Editing a minibinder against an Acidaminococcus DUF559 protein

The target, a DUF559 domain-containing protein from Acidaminococcus: MMNESNPYVKHQKLQQKAKELRKNMSRAEKRLWFAFLRHHSVKWRRFKVFDDYIVTFYCVKAQLVINVIDGQEADEETLAYIQARTEFLKQWGLEEVRFSEKDVLQYFDTICYEIDNKVQSRIQENPARRSQYHADYCIYSTIPWP

The starting minibinder, 75 residues long: MTYEELKEDVKAFNDENFEIDLGIVEDPDNDKPLYEVAVFHLEGGRRDFIEGAPKDTLEELIEQVEKFKEKIRKL

In silico complex, binder last:
């Protein structure tokens, strides 16, 4: 059995990858973070690890994930990962919004408006989501190992 | 130079055209705090993002601030 099948080792590798991603954000990711999300009325986390997946931005209050997707052609493995990640997020009650890097750079103001509207809509529809963080955090960020 | 001294230095450098913005990120998912610096162009009440970078140490942050200052001075 390869070390990568061990849940503890796999989680450590994902956390290291997330650390590298935080240091090497794309231009689109930097624009969203520095110009909008860092100062947004709700808190965002960058490159949060959920189970086997890393998401670009995560808002606990809204249970909302933003994924920024490279506009270049993705190979079969990358497409399968993106699809599996989307299914995981749906299963755990997280809403996912995807933007291309090109759109973030070209339509920035529109995208920021859309994100803000989505956050406000989700908080207003389910006020209990504002207090779910502790319980959902344990479910999403803590695999049964240990 | 301390982080607070750097903040004052940046505040003194900023003008009506360009803003250098500093931050420290403390996040449970990070091993340790991360410094951040970004530069914006200011026009008509808007802040247009130009460039930003994370830094592991205060020394790296100071160096990046000086690089941004140099770029701004050439404009």

The site combined target Trp33 and Phe34 with many basic side chains, including Arg22, Lys23, Arg38, Arg45, Arg46 and Lys48. The binder met it with three strands and neighboring loops. All structures and binding effects here are computed estimates, which only experiments could confirm. Each variant was made from, and compared with, the best design so far, called the template.

1. D21E lengthened an acid on the binder's first strand, where Asp21 had formed a salt bridge with target Arg38. The variant came out ahead in the prediction and became the template. Glu21 kept the bridge and added a hydrogen bond to target His39, probably thanks to its longer reach. The binder also shifted, and its Phe40 left target Phe34.

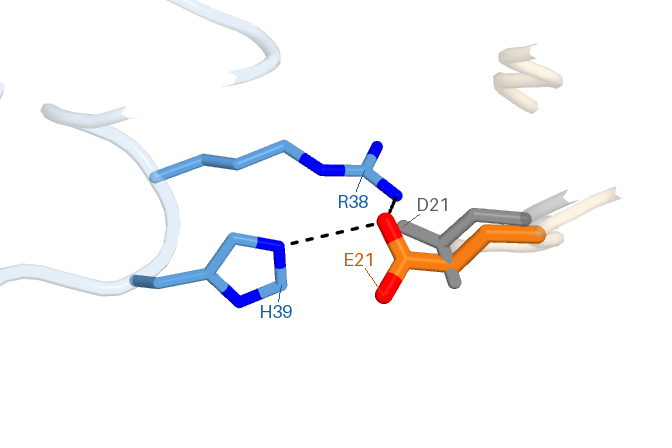
D21E beside target Arg38 and His39, with the old side chain in gray, the new one in orange and target residues in blue. Dashes in these pictures mark polar contacts in a single prediction; the discussion ignores those that don't recur across predictions.

2. D29T and R47K were made together. The binder's loop residue Asp29 had paired with target Lys48, and its third-strand Arg47 had hydrogen-bonded to target His39. Predicted binding was much weaker, and the template stayed. Thr29 lay against target Gln15 and hydrogen-bonded to Arg22, while Lys47 only grazed target Ile139. Both original interactions were gone, so either edit could have been responsible.

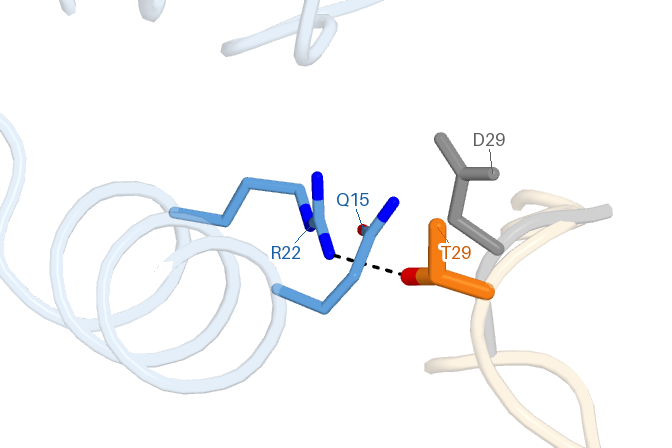
D29T with target Gln15 and Arg22, the old binder laid onto the new pose.

3. E36M put a neutral side chain on the binder's second strand. Glu36 had hydrogen-bonded to target Trp33, rested against Trp33 and Phe34, and formed salt bridges with target Arg38 and Arg46. The edit was predicted to destabilize the complex severely and was dropped. No reliable placement of the binder emerged. Methionine can cover aromatic rings but cannot pair with arginine, which suggests that the carboxylate was what mattered.

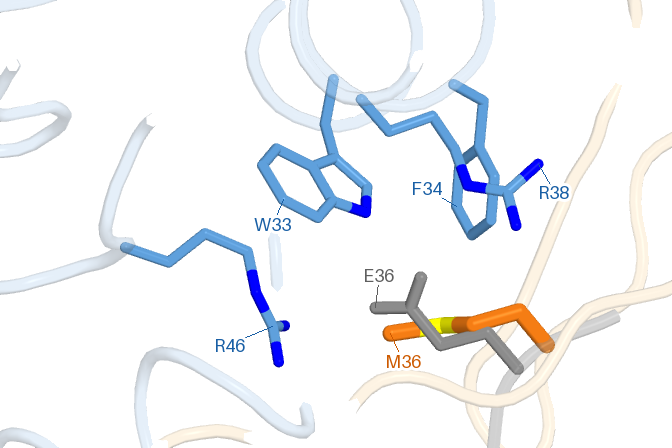
E36M among target Trp33, Phe34, Arg38 and Arg46.

4. E36R reversed the charge of the same glutamate, between target Arg38 and Arg46. This variant came out far behind in the prediction and was discarded. Its binding mode could not be modelled with confidence. An arginine here would presumably repel the side chains that Glu36 had attracted.

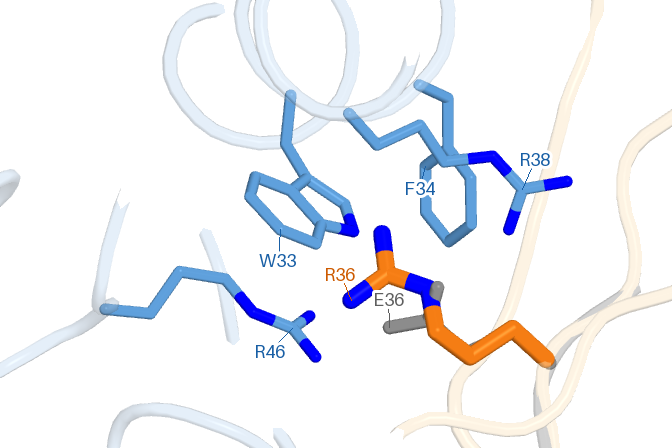
E36R with target Trp33, Phe34, Arg38 and Arg46, the variant laid onto the earlier design's pose.

5. D27S and P54S introduced serines into a binder loop and the third strand. Asp27 had only brushed target Arg45 and Arg46, while Pro54 had rested on target Lys23. Predicted affinity was higher, and both edits entered the template. Ser27 stayed marginal, but Ser54 hydrogen-bonded to target Arg46, and binder Asp56 settled against Lys23. The new hydrogen bond is a plausible explanation, although neither edit was tested alone.

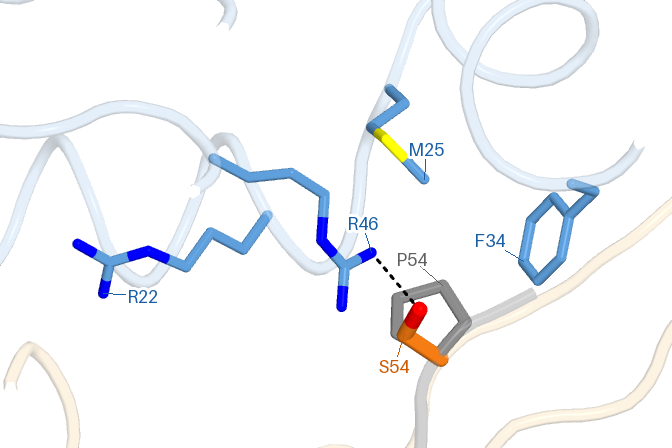
P54S with target Arg22, Met25, Phe34 and Arg46, the old binder laid onto the new pose.

6. E36K placed a lysine where binder Glu36 still engaged target Trp33, Phe34, Arg38 and Arg46. It was predicted to diminish binding sharply and was not kept. Again the binder found no convincing position. Like methionine and arginine, lysine lacks the negative charge that this spot appeared to need.

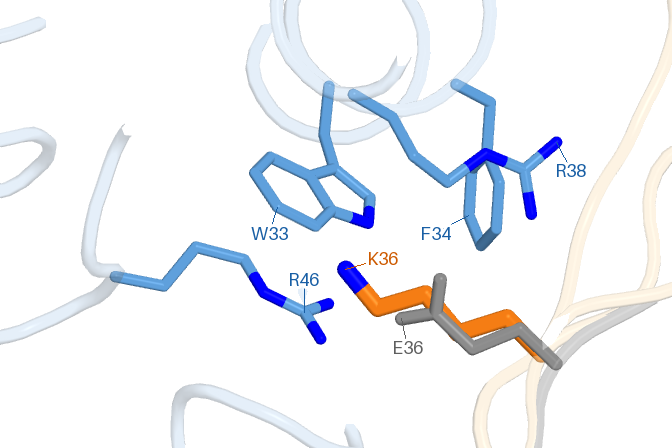
E36K with target Trp33, Phe34, Arg38 and Arg46, the variant laid onto the earlier design's pose.

7. D29N and E36D neutralized one binder acid and shortened another. In this template Asp29 had paired with target Arg45, and Glu36 with target Arg38 and Arg46. The variant came out behind in the prediction, leaving the template unchanged. Asp36 reproduced the glutamate's contacts, whereas Asn29 turned to target Gln15 and binder Asn30 lost its hydrogen bond to target Arg22. New contacts elsewhere, including with target Cys138 and Trp145, did not compensate. The loop's lost charge is the likelier cause, though it was not isolated.

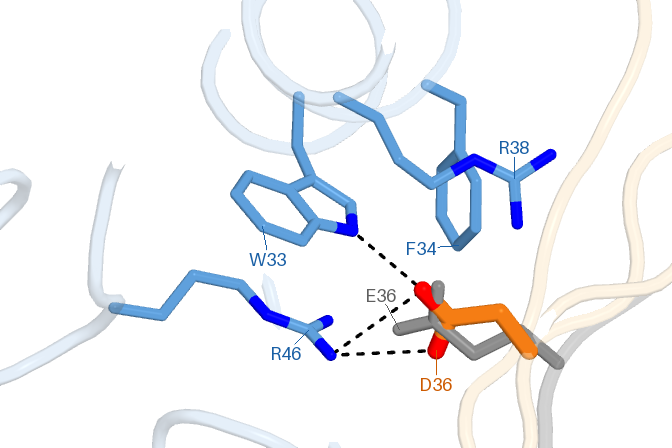
E36D among target Trp33, Phe34, Arg38 and Arg46.

8. V25D was combined with E36D. Val25, on the binder's first strand, had leaned on target Trp33, which also hydrogen-bonded to binder Glu36. The pair was predicted to boost binding and was carried forward. Asp25 stayed against Trp33 and added a salt bridge to target Arg46, while Asp36 preserved the glutamate's interactions. Binder Pro28 and Asp29 also closed onto target Arg45, and Asp29 onto Lys48. An extra acid beside Arg46 probably helped, but the contribution of E36D could not be separated.

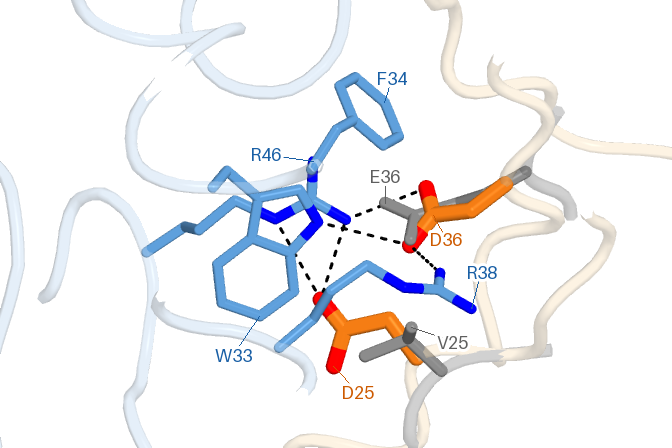
E36D and V25D with target Trp33, Phe34, Arg38 and Arg46.

9. D25I put a branched hydrocarbon in place of binder Asp25, which had touched target Trp33 and paired with target Arg46. Predicted affinity was lower, so the aspartate stayed. Ile25 kept the tryptophan contact but lost the salt bridge. This single edit supports the idea that charge was worth more here than added hydrophobic surface.

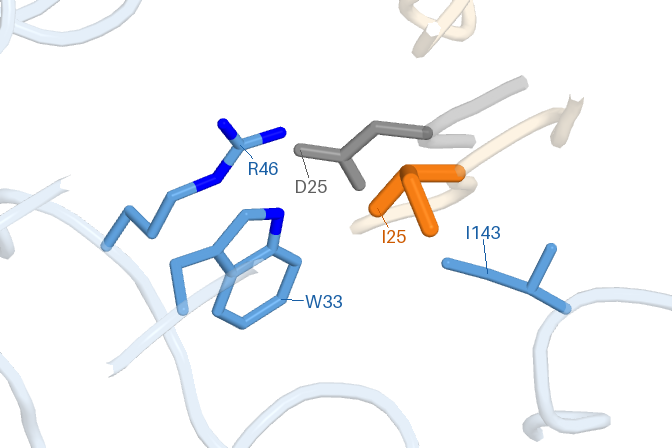
D25I near target Trp33, Arg46 and Ile143.

10. L34K changed a second-strand leucine of the binder that had lain against target Arg22. The edit was predicted to destabilize the complex and was set aside. Lys34 made only glancing contact with target Arg22 and Lys23. Leucine can nestle against the aliphatic part of an arginine, whereas lysine probably suffered from the surrounding positive charge.

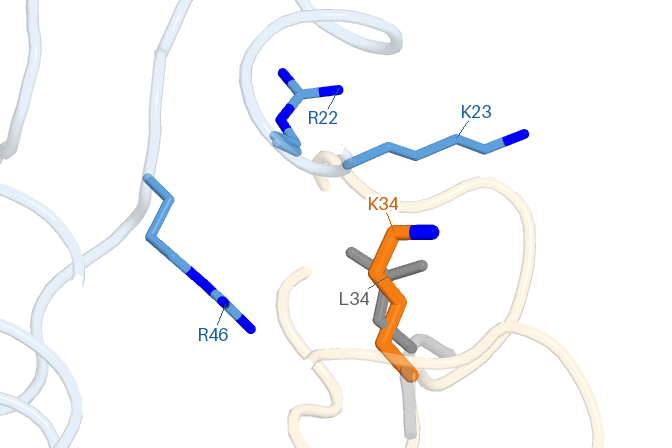
L34K near target Arg22, Lys23 and Arg46.

11. P28Q and D56W altered separate binder loops. Pro28 had rested on target Arg45, and Asp56 had formed a salt bridge with target Lys23. Predicted binding was weaker, and neither edit was retained. Trp56 lay against target Lys19 and Lys23 but gave up the bridge. Gln28 scarcely reached Arg45, and binder Asp29 lost contacts with target Arg22, Arg45 and Lys48. A looser loop without its proline, the missing charge, or both could account for the result.

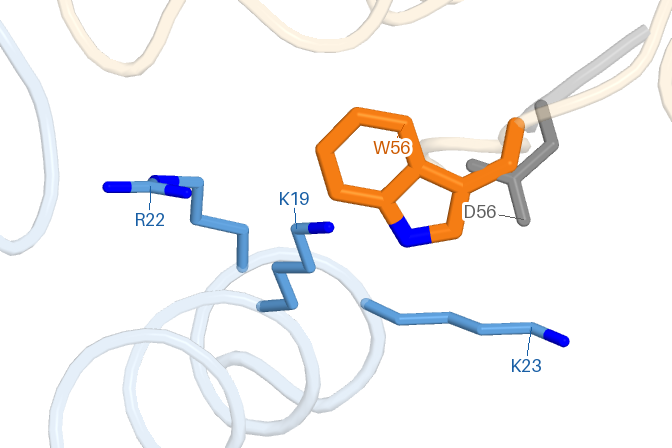
D56W with target Lys19, Arg22 and Lys23.

12. A38K put a long, basic side chain on the binder's second strand, where Ala38 had sat against target Phe34. The variant fell far behind in the prediction and was dropped. Lys38 still touched Phe34 and hydrogen-bonded to target His39, but the binder moved, picking up target Ile143 and Trp145. Binder Glu21 lost target Arg38 and His39, and Asp25 left Trp33. The lysine's bulk or charge probably displaced the binder from the more favorable arrangement.

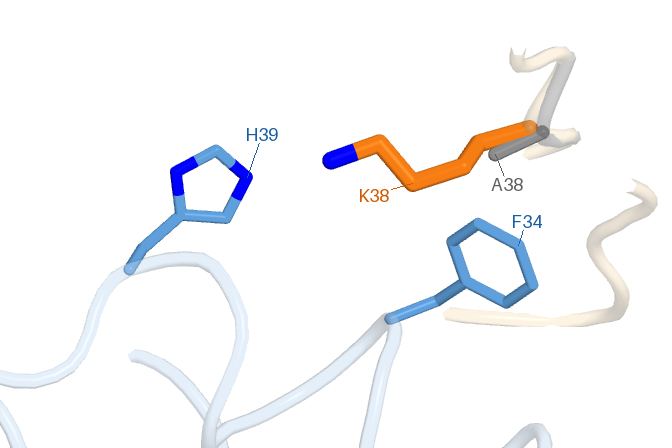
A38K with target Phe34 and His39, the old binder laid onto the new pose.

13. D25G removed the binder side chain that had engaged target Trp33 and Arg46. Predicted affinity was much lower, and the template stood. Gly25 made no lasting contact, and the binder shifted so that its Glu26 paired with target Lys43 and Arg45, while its Asp29 lost Arg22 and Arg45. Glycine gave up packing as well as charge and may have loosened the strand, which could explain a larger penalty than isoleucine's.

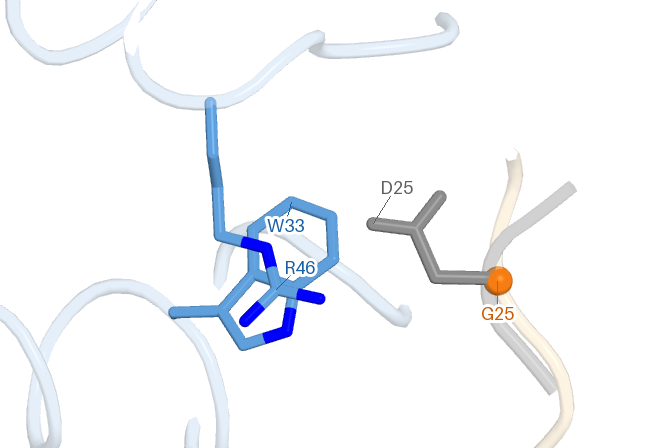
D25G near target Trp33 and Arg46.

14. D25L and R47Y replaced binder Asp25, the partner of target Trp33 and Arg46, and binder Arg47, the partner of target His39. Together they were predicted to diminish binding greatly, and neither was kept. Leu25 touched Trp33 without a salt bridge. In a shifted pose, Tyr47 lay against target Asp136 and Tyr137, with a main-chain hydrogen bond to Asp136, and binder Asp29 lost contacts with target Arg22 and Arg45. The lost charge at position 25 probably contributed, but the tyrosine's share is unknown.

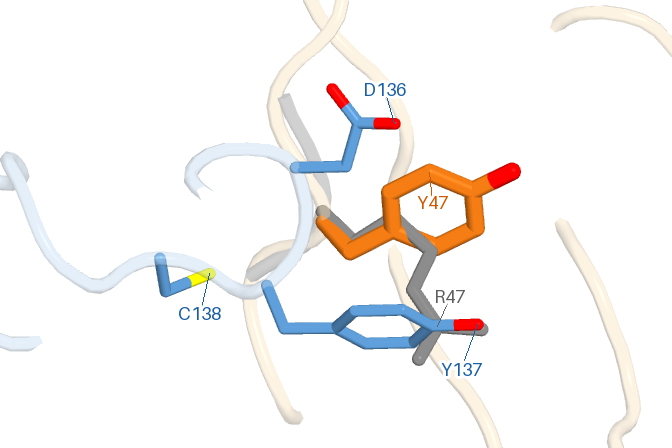
R47Y with target Asp136, Tyr137 and Cys138, the old binder laid onto the new pose.

15. L22F enlarged a first-strand residue of the binder that had only skimmed target Arg38. Predicted binding was about the same, and the template was retained. Phe22 remained peripheral, apparently too distant for its ring to help. Binder Asp25 lost its contact with target Trp33 at no evident cost.

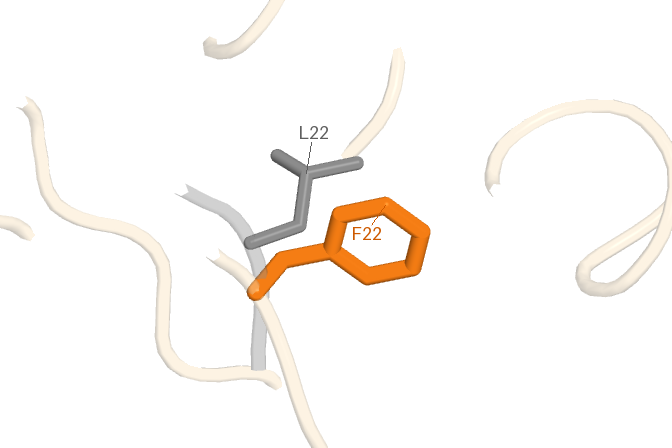
L22F, with no target residue close enough to be drawn.

16. L22I was paired with S27D, at binder positions that had made only faint contact with target Arg38 and Arg45, respectively. The variant came out level in the prediction and was not adopted. Ile22 had no persistent partner. Asp27 formed a salt bridge with Arg45 and binder Asp25 gained one with target Lys43, but binder Asp29 lost contacts with target Arg22, Arg45 and Lys48. The gains and losses may have cancelled.

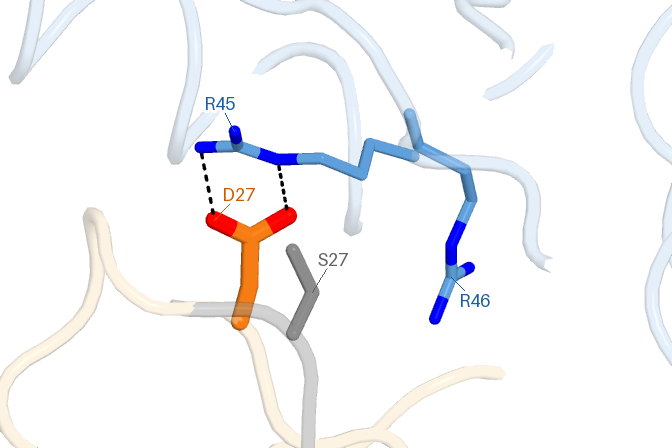
S27D near target Arg45 and Arg46.

17. L22M and A53V changed residues on the binder's first and third strands, at the fringes of target Arg38 and Phe34, respectively. Predicted affinity was essentially unchanged, so the template stayed. Met22 and Val53 touched those residues just as lightly, which probably explains why the swaps mattered so little.

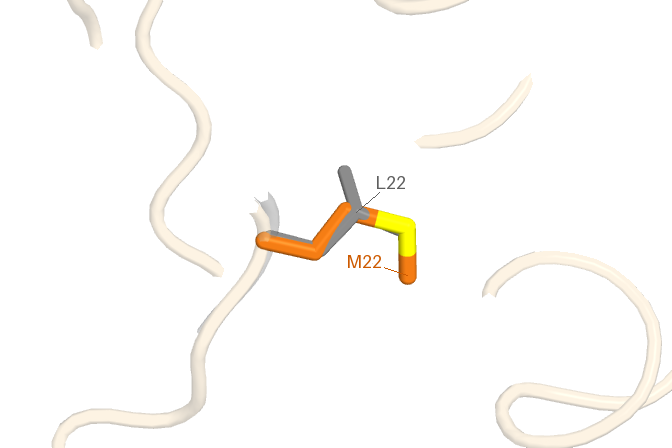
L22M, with no target residue close enough to be drawn.

The best design overall was variant 8, carrying D21E, V25D, D27S, E36D and P54S. Its interface was modelled with confidence, and its predicted binding was far stronger than that of the starting design.

Its sequence: MTYEELKEDVKAFNDENFEIELGIDESPDNDKPLYDVAVFHLEGGRRDFIEGASKDTLEELIEQVEKFKEKIRKL

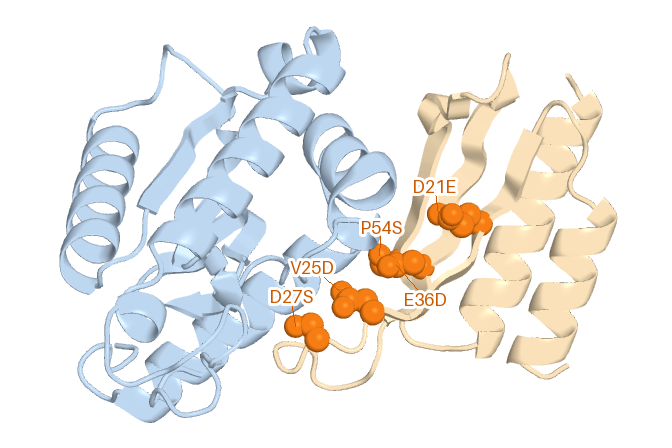
The whole final complex, with the target in pale blue, the binder in pale orange and side chains that differ from the start as orange spheres.

For this target, the predictions favor well-placed acids around close contacts with its Trp33 and Phe34. Binder position 36 needed a carboxylate, Asp or Glu, to engage target Trp33, Arg38 and Arg46. Aspartate at 25 also paired with target Arg46, and glutamate at 21 reached target Arg38 and His39. Binder Leu34 suited target Arg22, and the small Ala38 suited target Phe34.

Paired edits gave less certain support to binder Pro28 and Asp29 near target Arg45 and Lys48, Arg47 at His39, Ser54 at Arg46, and Asp56 at Lys23. Binder Phe49, against target Lys30, Arg31 and Phe34, and binder Arg46, paired with target Asp109, belonged to the interface but were never varied. Positions 22 and 53 tolerated the hydrophobic swaps tried.

The predictions argue against positive charge at binder positions 34, 36 and 38, and against removing the acids at 25 and 36. They also disfavored the variants that gained contacts near the target's C-terminus while giving up polar interactions at the main site.